Nanobody mutations at the interface with a yippee-like protein

Target, protein yippee-like from Pentapetalae (possibly a single domain of it): MASGDYPLYSCRNCRNPLAFYSDLISTSFKAKSGQAYMFSHVINVVLGKKEDRHMITGLYTIADIYCSNCGEELGWKYVMSYDIKQRYKEGNFIVEKLKILEEN

Starting binder, a nanobody of 118 residues: EVQLVESGGGLVQAGGSLRLSCAASGSISMIGASRWYRQAPGKQRELVASIMRDGSIKYVDSVKGRFTISRDNAENTLYLQMNSLKPEDTAVYYCWDLFASDGEYRYWGQGTQVTVSS

Modelled complex:
């Protein structure tokens, strides 16, 4: 783990490491639980089944993501956007703020 | 195709014991996170016990010291030993597991009824 990637974000339920600050794209996303963060990369997650989901900004193919250690629902991965204006989201991960801790 | 099947439920008097089992079928491995949930009539489903990939175990406060979760990874079976049962433990109990199969999915069982009479 490189020192330049602190703070680390970990699972609130089990402290499993999930993401690095250097991969944080935006803190301005929303999930049902409230604020969510977008990351370009996450670790130690299990992807759920791909499914189409209608969201405020349009239709996407998404996969929910779970903590690989404890199974806590964390957010989702944007697999595909059907709206060309939203394609910048593809490959990126949404992690709900309530599900994570910032480690220093 | 993966299925989780709970068994071992039934009617028991207060103070009694039951052992629930959850067997996985198909080509799966119970090496990740596993959980027992329960749902009483008119209530939301609640987490009862969990065993994590790293072996850590958590219980809801109301069952600590009375219930024991365990897992036999070789047999792909999850267990819940329930001792000193109380009427408030009456619920449908559900097995849950996070599998690595065909894209790594979560799965629920169909549930087994536990009824504790006073």
């Amino acid at each position: 783990m490189a020192s330049g990637d602190y703070p680390l974000y970990s699972c609130r339920n089990c402290r499993n490491p999930l993401a690095f600050y250097s991969d944080l794209i935006s803190t301005s996303f929303k999930a049902k639980s409230g604020q969510a963060y977008m990351f370009s990369h996450v670790i130690n997650v299990v992807l759920g089944k791909k499914e189409d989901r209608h969201m405020i900004t349009g239709l996407y193919t998404i996969a929910d993501i779970y903590c690989s250690n404890c199974g806590e629902e964390l957010g989702w991965k944007y697999v595909m956007s059907y709206d060309i204006k939203q394609r910048y989201k593809e490959g990126n991960f949404i992690v709900e703020k309530l599900k994570i801790l910032e480690e220093n | 195709e993966v299925q989780l099947v709970e068994s071992g439920g039934g009617l028991v008097q207060a103070g009694g014991s039951l052992r629930l089992s959850c067997a996985a079928s198909g080509s799966i491995s119970m090496i990740g996170a596993s959980r027992w949930y329960r749902q009483a009539p008119g209530k939301q489903r609640e987490l009862v016990a969990s065993i994590m990939r790293d072996g850590s175990i958590k219980y809801v406060d109301s069952v600590k010291g009375r219930f024991t979760i365990s897992r036999d990874n070789a047999e792909n079976t999850l267990y819940l030993q329930m001792n000193s049962l109380k009427p408030e433990d009456t619920a449908v109990y559900y097995c849950w597991d996070l599998f690595a199969s065909d894209g790594e999915y979560r799965y629920w069982g169909q549930g087994t009824q536990v009824t504790v009479s006073s």

The site on the target combines strand residues Val46, Leu47, Tyr66 and Cys67 with loop residues Asn13, Gly48, Lys49 and Ser68 through Glu73. The nanobody's CDR1 and CDR2 start out mainly against target Asn69 and Cys70, and its CDR3 around target Val46 and Tyr66. Numbering is sequential along each chain, with no antibody scheme.

All structures and effects on binding here are computed, and none is measured. Each round mutates the reference, the best design so far, and is compared with it. Mutated residues always belong to the binder.

1. This round puts asparagine in place of Asp54, tyrosine in place of Trp96 and tryptophan in place of Leu98. Asp54 in CDR2 hydrogen-bonds to target Asn69, while in CDR3 Trp96 rests on target Gly71 and Leu98 on target Val46 and Tyr66. Predicted affinity worsens greatly, and the reference stands. The variant has no reliable placement on the target. Crowding by the large ring at 98 is one possibility, but the three effects cannot be separated.

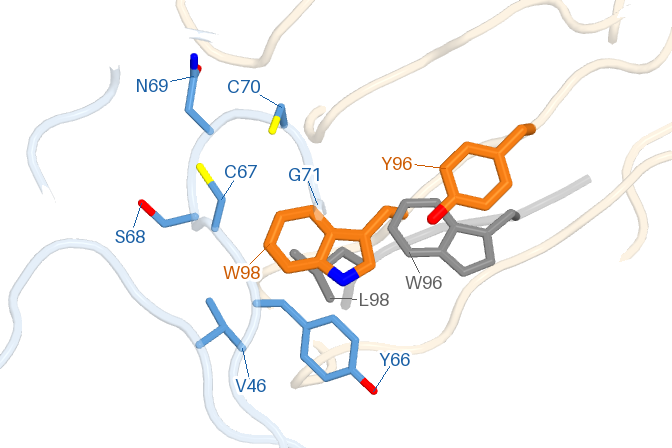
Tryptophan in place of Leu98 and tyrosine in place of Trp96 near target Val46, Tyr66 and Gly71, with old side chains gray, new ones orange and target residues blue. The close-ups each come from a single predicted structure, whose polar contacts are dashed; some don't hold up in repeat predictions, and the text doesn't count them.

2. The mutations are histidine in place of Arg35, which hydrogen-bonds from CDR1 to the backbone of target Cys70, and phenylalanine in place of Tyr105, which lies on target Gly48 and Lys49. Following these changes, the target is expected to be bound far worse, and neither is kept. The modelled arrangement is uncertain. Histidine may be too short to reach the backbone, though the lost tyrosine hydroxyl could also matter.

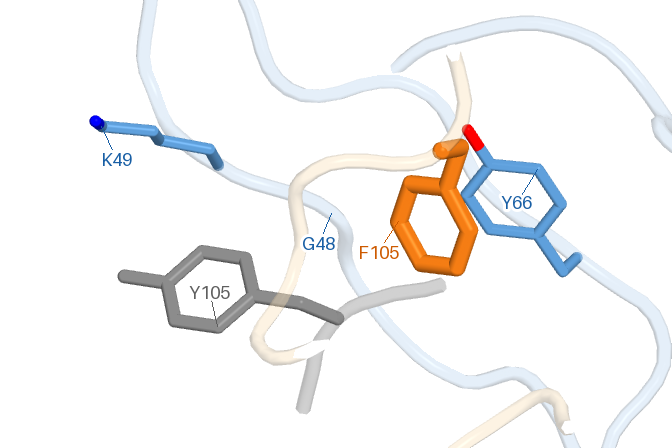
Phenylalanine in place of Tyr105, overlaid on the reference complex near target Gly48, Lys49 and Tyr66.

3. Threonine goes in place of Ala33 and leucine in place of Met52. Both original residues touch target Cys70, and Met52 also reaches target Cys14 and Asn69. The modelled interface is plausibly much less stable, so the reference stays. No dependable complex emerges. Branched side chains may fit poorly against this loop.

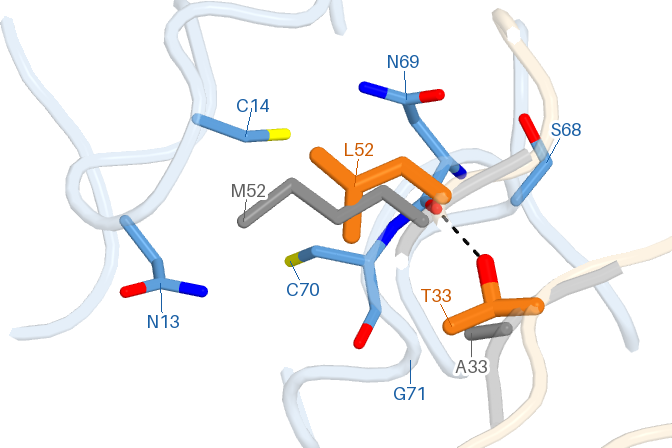
Threonine in place of Ala33 and leucine in place of Met52, near target Cys14, Asn69 and Cys70.

4. The binder receives isoleucine in place of Leu98, the residue against target Val46 and Tyr66. What follows for predicted binding is impairment, and the mutation is dropped. The binder's position becomes uncertain. Isoleucine is the same size as leucine but branches nearer the backbone, a shape that may not suit this arrangement of the interface.

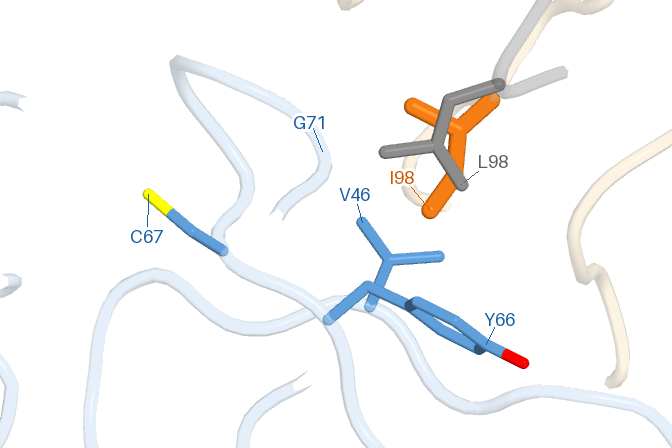
Isoleucine in place of Leu98, near target Val46 and Tyr66.

5. This round combines serine in place of Met52, isoleucine in place of Leu98 and alanine in place of Arg106. Met52 covers target Cys14, Asn69 and Cys70, and Leu98 meets target Val46 and Tyr66. Arg106 lies against and hydrogen-bonds to target Tyr66, and forms a salt bridge with target Glu73. Predicted affinity improves greatly, and this design becomes the reference.

The nanobody shifts on the target. Ser52 keeps target Asn69 and Cys70, Ile98 keeps target Val46, and Ala106 rests on target Tyr66 while pairing backbone to backbone with target Leu47. Framework Arg45 takes over the salt bridge to target Glu73. Binder Arg53 gains a hydrogen bond to the target Ser68 backbone, Trp96 reaches target Tyr66, and Tyr105 leaves target Gly48. Smaller side chains at 52 and 106 may let the backbones approach more closely. Isoleucine alone was unfavorable, so the gain appears to need one or both of the other mutations.

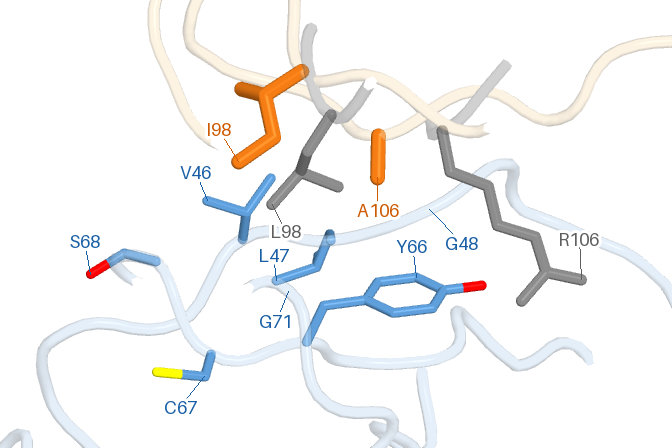
Alanine in place of Arg106 and isoleucine in place of Leu98, near target Val46, Leu47 and Tyr66.

6. Valine goes in place of Ser52, which touches target Asn69 and Cys70, and tryptophan in place of Glu104, a CDR3 residue that only grazes target Val46 and Leu47. The target is expected to be bound far worse than by the reference, which is retained. The variant finds no well-defined position. Branching at 52 or bulk at 104 could be responsible.

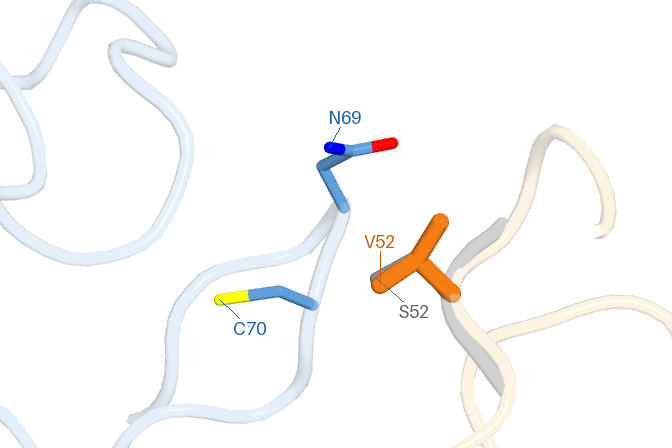
Valine in place of Ser52, beside target Asn69 and Cys70.

7. The mutations are glycine in place of Ala33, which sits on target Cys70, and leucine in place of Ala106, which meets target Leu47 and Tyr66. The modelled interface is plausibly much less stable, and both are discarded. The binding geometry is unresolved. Glycine removes a packing methyl group, while leucine may obstruct the backbone pairing with target Leu47.

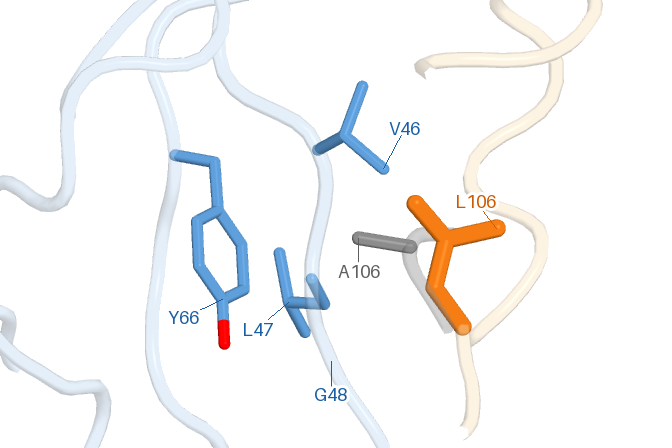
Leucine in place of Ala106, near target Val46, Leu47 and Tyr66.

8. The binder takes leucine in place of Ala33, threonine in place of Ser52 and glycine in place of Tyr105. The first two positions contact target Cys70, and Tyr105 now lies on target Leu47. The predicted result is severe impairment, leaving the reference unchanged. No trustworthy complex is obtained. Added bulk may crowd the target loop, and glycine gives up the ring's packing altogether.

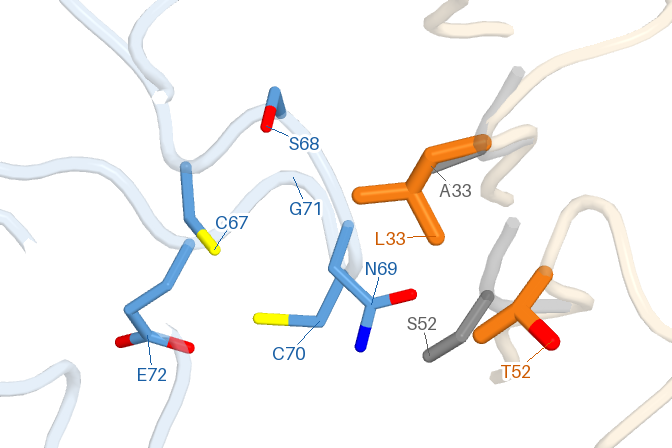
Leucine in place of Ala33 and threonine in place of Ser52, overlaid on the reference complex near target Asn69 and Cys70.

9. This round puts leucine in place of Ile98, which contacts target Val46, and serine in place of Glu104, at the fringe of target Val46 and Leu47. Predicted affinity worsens greatly, and the reference stands. Leu98 still meets target Val46 and adds target Ser68, while Ser104 remains peripheral. These contacts do not explain the drop.

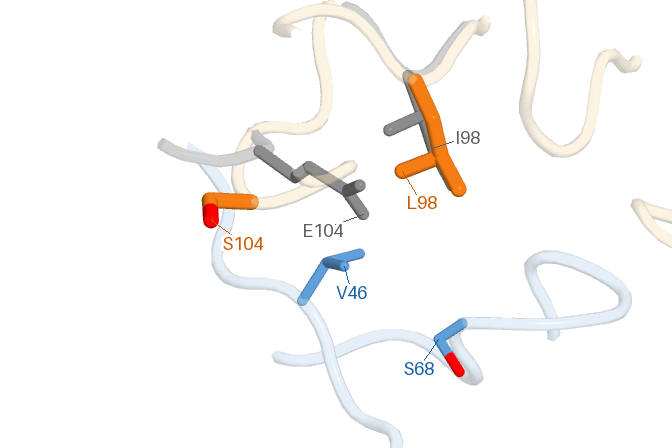
Leucine in place of Ile98 and serine in place of Glu104, near target Val46 and Ser68.

10. Glutamine goes in place of Arg53, isoleucine in place of Trp96 and aspartate in place of Ala106. Arg53 hydrogen-bonds to the backbone of target Ser68 and Asn69, Trp96 spans target Tyr66 and Gly71, and Ala106 meets target Leu47 and Tyr66. The target is expected to be bound far worse, and none is kept. The model cannot place the variant with confidence. Losing the broad tryptophan ring or pressing a charge against target Tyr66 could each be costly.

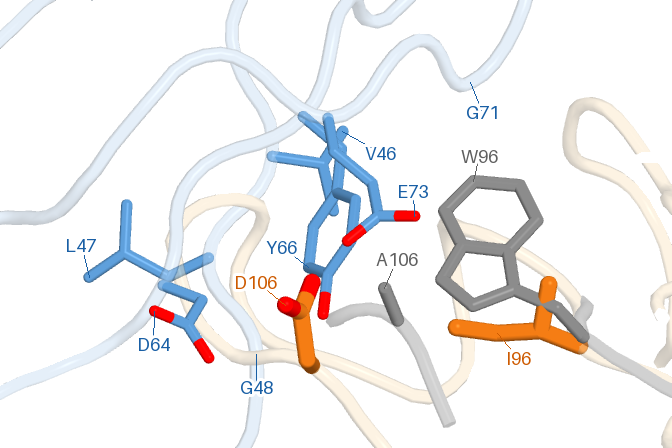
Aspartate in place of Ala106 and isoleucine in place of Trp96, overlaid on the reference complex near target Leu47, Tyr66 and Gly71.

11. The sole mutation is glycine in place of Ala33, whose methyl group rests on target Cys70. The modelled interface is plausibly much less stable, so alanine stays. Gly33 loses that contact and only brushes target Asn69, although binder Ile98 gains target Ser68. The methyl group probably fills a small space against the loop, and glycine may also loosen CDR1.

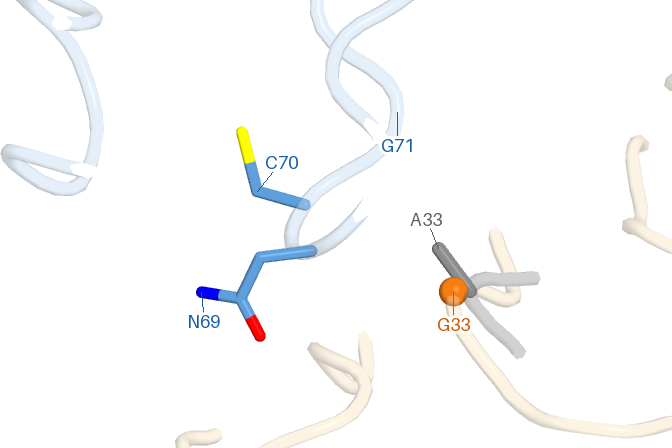
Glycine in place of Ala33, near target Asn69, Cys70 and Gly71.

12. The binder receives leucine in place of Phe99, a CDR3 residue with no persistent target contact. What follows for predicted binding is enhancement, and the variant becomes the reference. Leu99 also stays clear of the target, but neighboring Ile98 now reaches target Ser68. An indirect adjustment of CDR3 is plausible. The added contact is not a sufficient explanation, since it also appears in rounds 9 and 11.

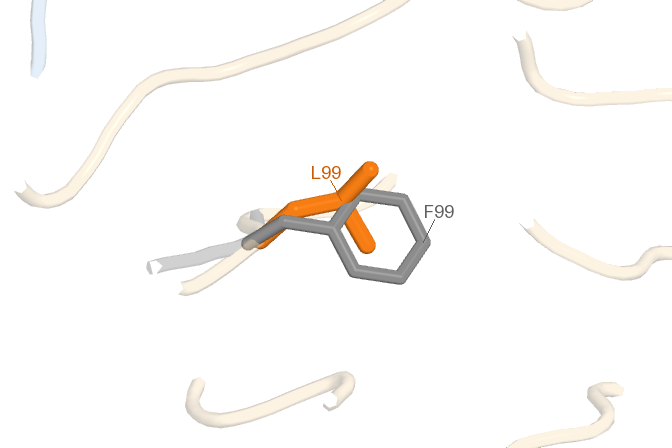
Leucine in place of Phe99, with no target residue close enough to draw.

13. This round puts lysine in place of Arg35 and serine in place of Arg53. Arg35 hydrogen-bonds to the target Cys70 backbone, lies on target Gly71 and forms a salt bridge with target Glu72. Arg53 packs against target Asn69 and pairs with its backbone. Predicted affinity worsens greatly, and both arginines stay.

Lys35 bonds to the target Gly71 backbone instead and lacks the salt bridge. Ser53 keeps the backbone pairing and hydrogen-bonds to target Ser68 and Asn69, but binder Asp54 loses its packing and a hydrogen bond to target Asn69, and Ile98 loses target Ser68. Arginine's forked tip may bridge backbone and carboxylate better than lysine's amine, though either mutation could drive the decline.

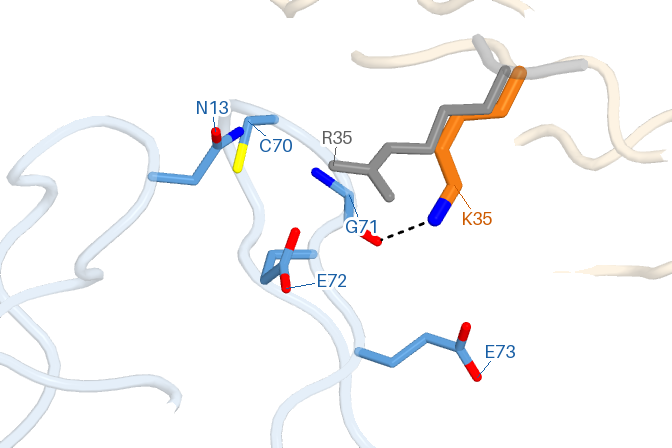
Lysine in place of Arg35, near target Cys70, Gly71 and Glu72.

14. Leucine goes in place of Tyr105, which lies on target Leu47, and phenylalanine in place of Ala106, which meets target Leu47 and Tyr66. The target is expected to be bound far worse, and the reference holds. The docking is uncertain. A ring at 106 may hold the paired backbones apart, and leucine may cover target Leu47 less well than tyrosine.

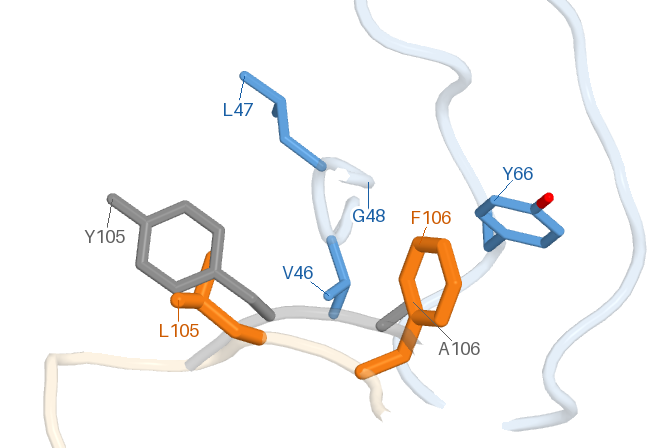
Phenylalanine in place of Ala106 and leucine in place of Tyr105, near target Leu47 and Tyr66.

15. The mutations are valine in place of Ile28 in CDR1 and arginine in place of Ala100 in CDR3. Neither original residue makes lasting contact with the target. The modelled interface is plausibly more stable, and both are carried into the new reference. The new side chains make no lasting contact either, so direct interactions do not account for the gain. Loop shape or overall charge may contribute.

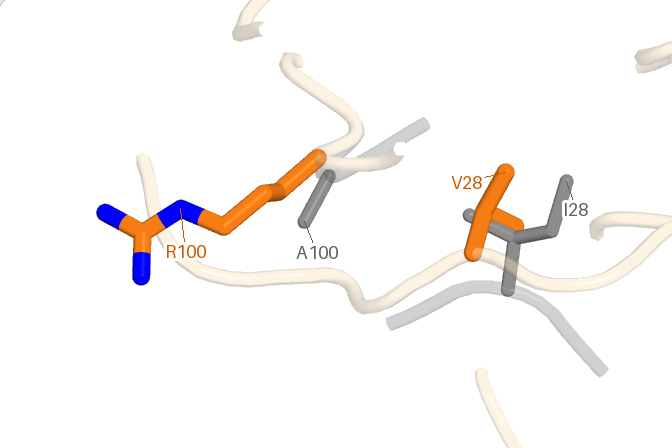
Valine in place of Ile28 and arginine in place of Ala100, with no target residue close enough to draw.

16. The binder takes arginine in place of Ser56, leucine in place of Ile98 and glycine in place of Glu104. Ser56 in CDR2 has no regular target contact, Ile98 meets target Val46 and Ser68, and Glu104 skims target Val46. The predicted result is severe impairment, and the reference stays. Arg56 grazes target Cys14, and positions 98 and 104 keep their partners. However, binder Arg53 loses its bond to target Ser68, and Asp54 no longer packs against target Asn69, suggesting a loosened CDR2. As in round 9, the effects of restoring leucine and removing glutamate cannot be separated.

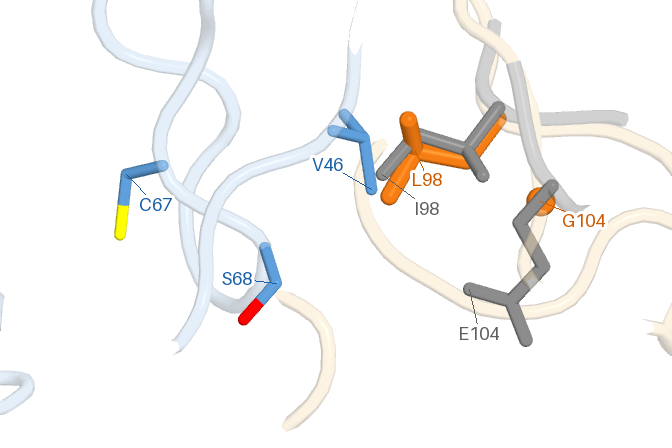
Leucine in place of Ile98 and glycine in place of Glu104, near target Val46 and Ser68.

17. This round puts glutamine in place of Arg53, tyrosine in place of Ile98 and lysine in place of Ala106. Arg53 engages target Ser68 and Asn69, Ile98 target Val46 and Ser68, and Ala106 target Leu47 and Tyr66. Predicted affinity worsens greatly, and none is kept. No credible binding arrangement emerges. Larger side chains at 98 and 106 may crowd the target's strands, although the change at 53 could contribute.

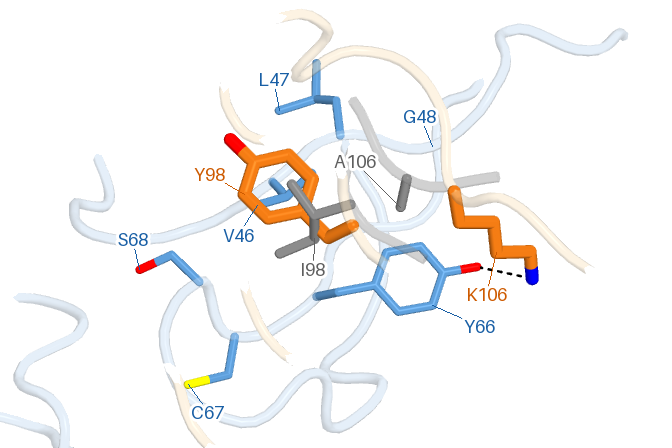
Tyrosine in place of Ile98 and lysine in place of Ala106, near target Val46, Leu47, Tyr66 and Ser68.

The best design is the reference from round 15, carrying Val28, Ser52, Ile98, Leu99, Arg100 and Ala106. It has a confidently modelled interface and is predicted to bind far better than the starting nanobody.

Final binder: EVQLVESGGGLVQAGGSLRLSCAASGSVSMIGASRWYRQAPGKQRELVASISRDGSIKYVDSVKGRFTISRDNAENTLYLQMNSLKPEDTAVYYCWDILRSDGEYAYWGQGTQVTVSS

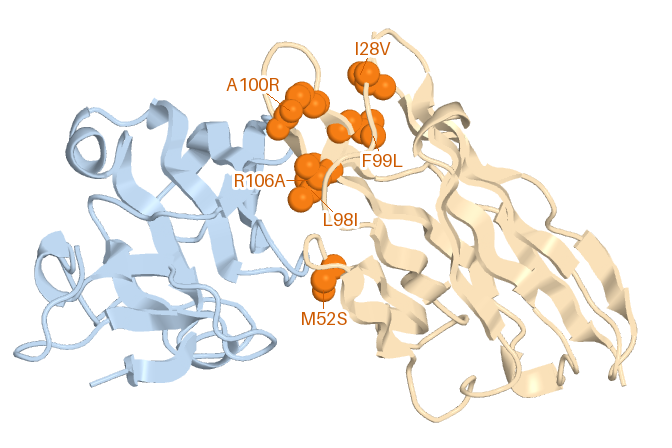
The final complex, with the target pale blue, the binder pale orange and side chains that differ from the start as orange spheres.

Against the target loop from Ser68 to Glu73, the predictions favor small binder residues surrounded by polar partners. Ala33 and Ser52 fit against target Cys70, while Arg53 and Asp54 hydrogen-bond to target Asn69. Arg35 reaches the target Cys70 backbone and Glu72, and framework Arg45 pairs with target Glu73.

On the target's strands, they favor compact hydrophobic residues flanked by aromatic ones. Binder Ile98 sits on target Val46, and Ala106 appears to leave room for backbone pairing with target Leu47, which Tyr105 also covers. Trp96 packs against target Tyr66, and framework Trp108 hydrogen-bonds to it. Away from the contact surface, Leu99 and the combination of Val28 and Arg100 are also favored.

The predictions argue against glycine at binder position 33, which is unfavorable on its own. With less certainty, because the mutations come in groups, they disfavor larger residues at 33, 52 and 106, aromatic rings at 98, and replacing Arg35, Arg53, Trp96, Glu104 or Tyr105. Isoleucine at 98 is favored only in designs that also carry the small residues at 52 and 106.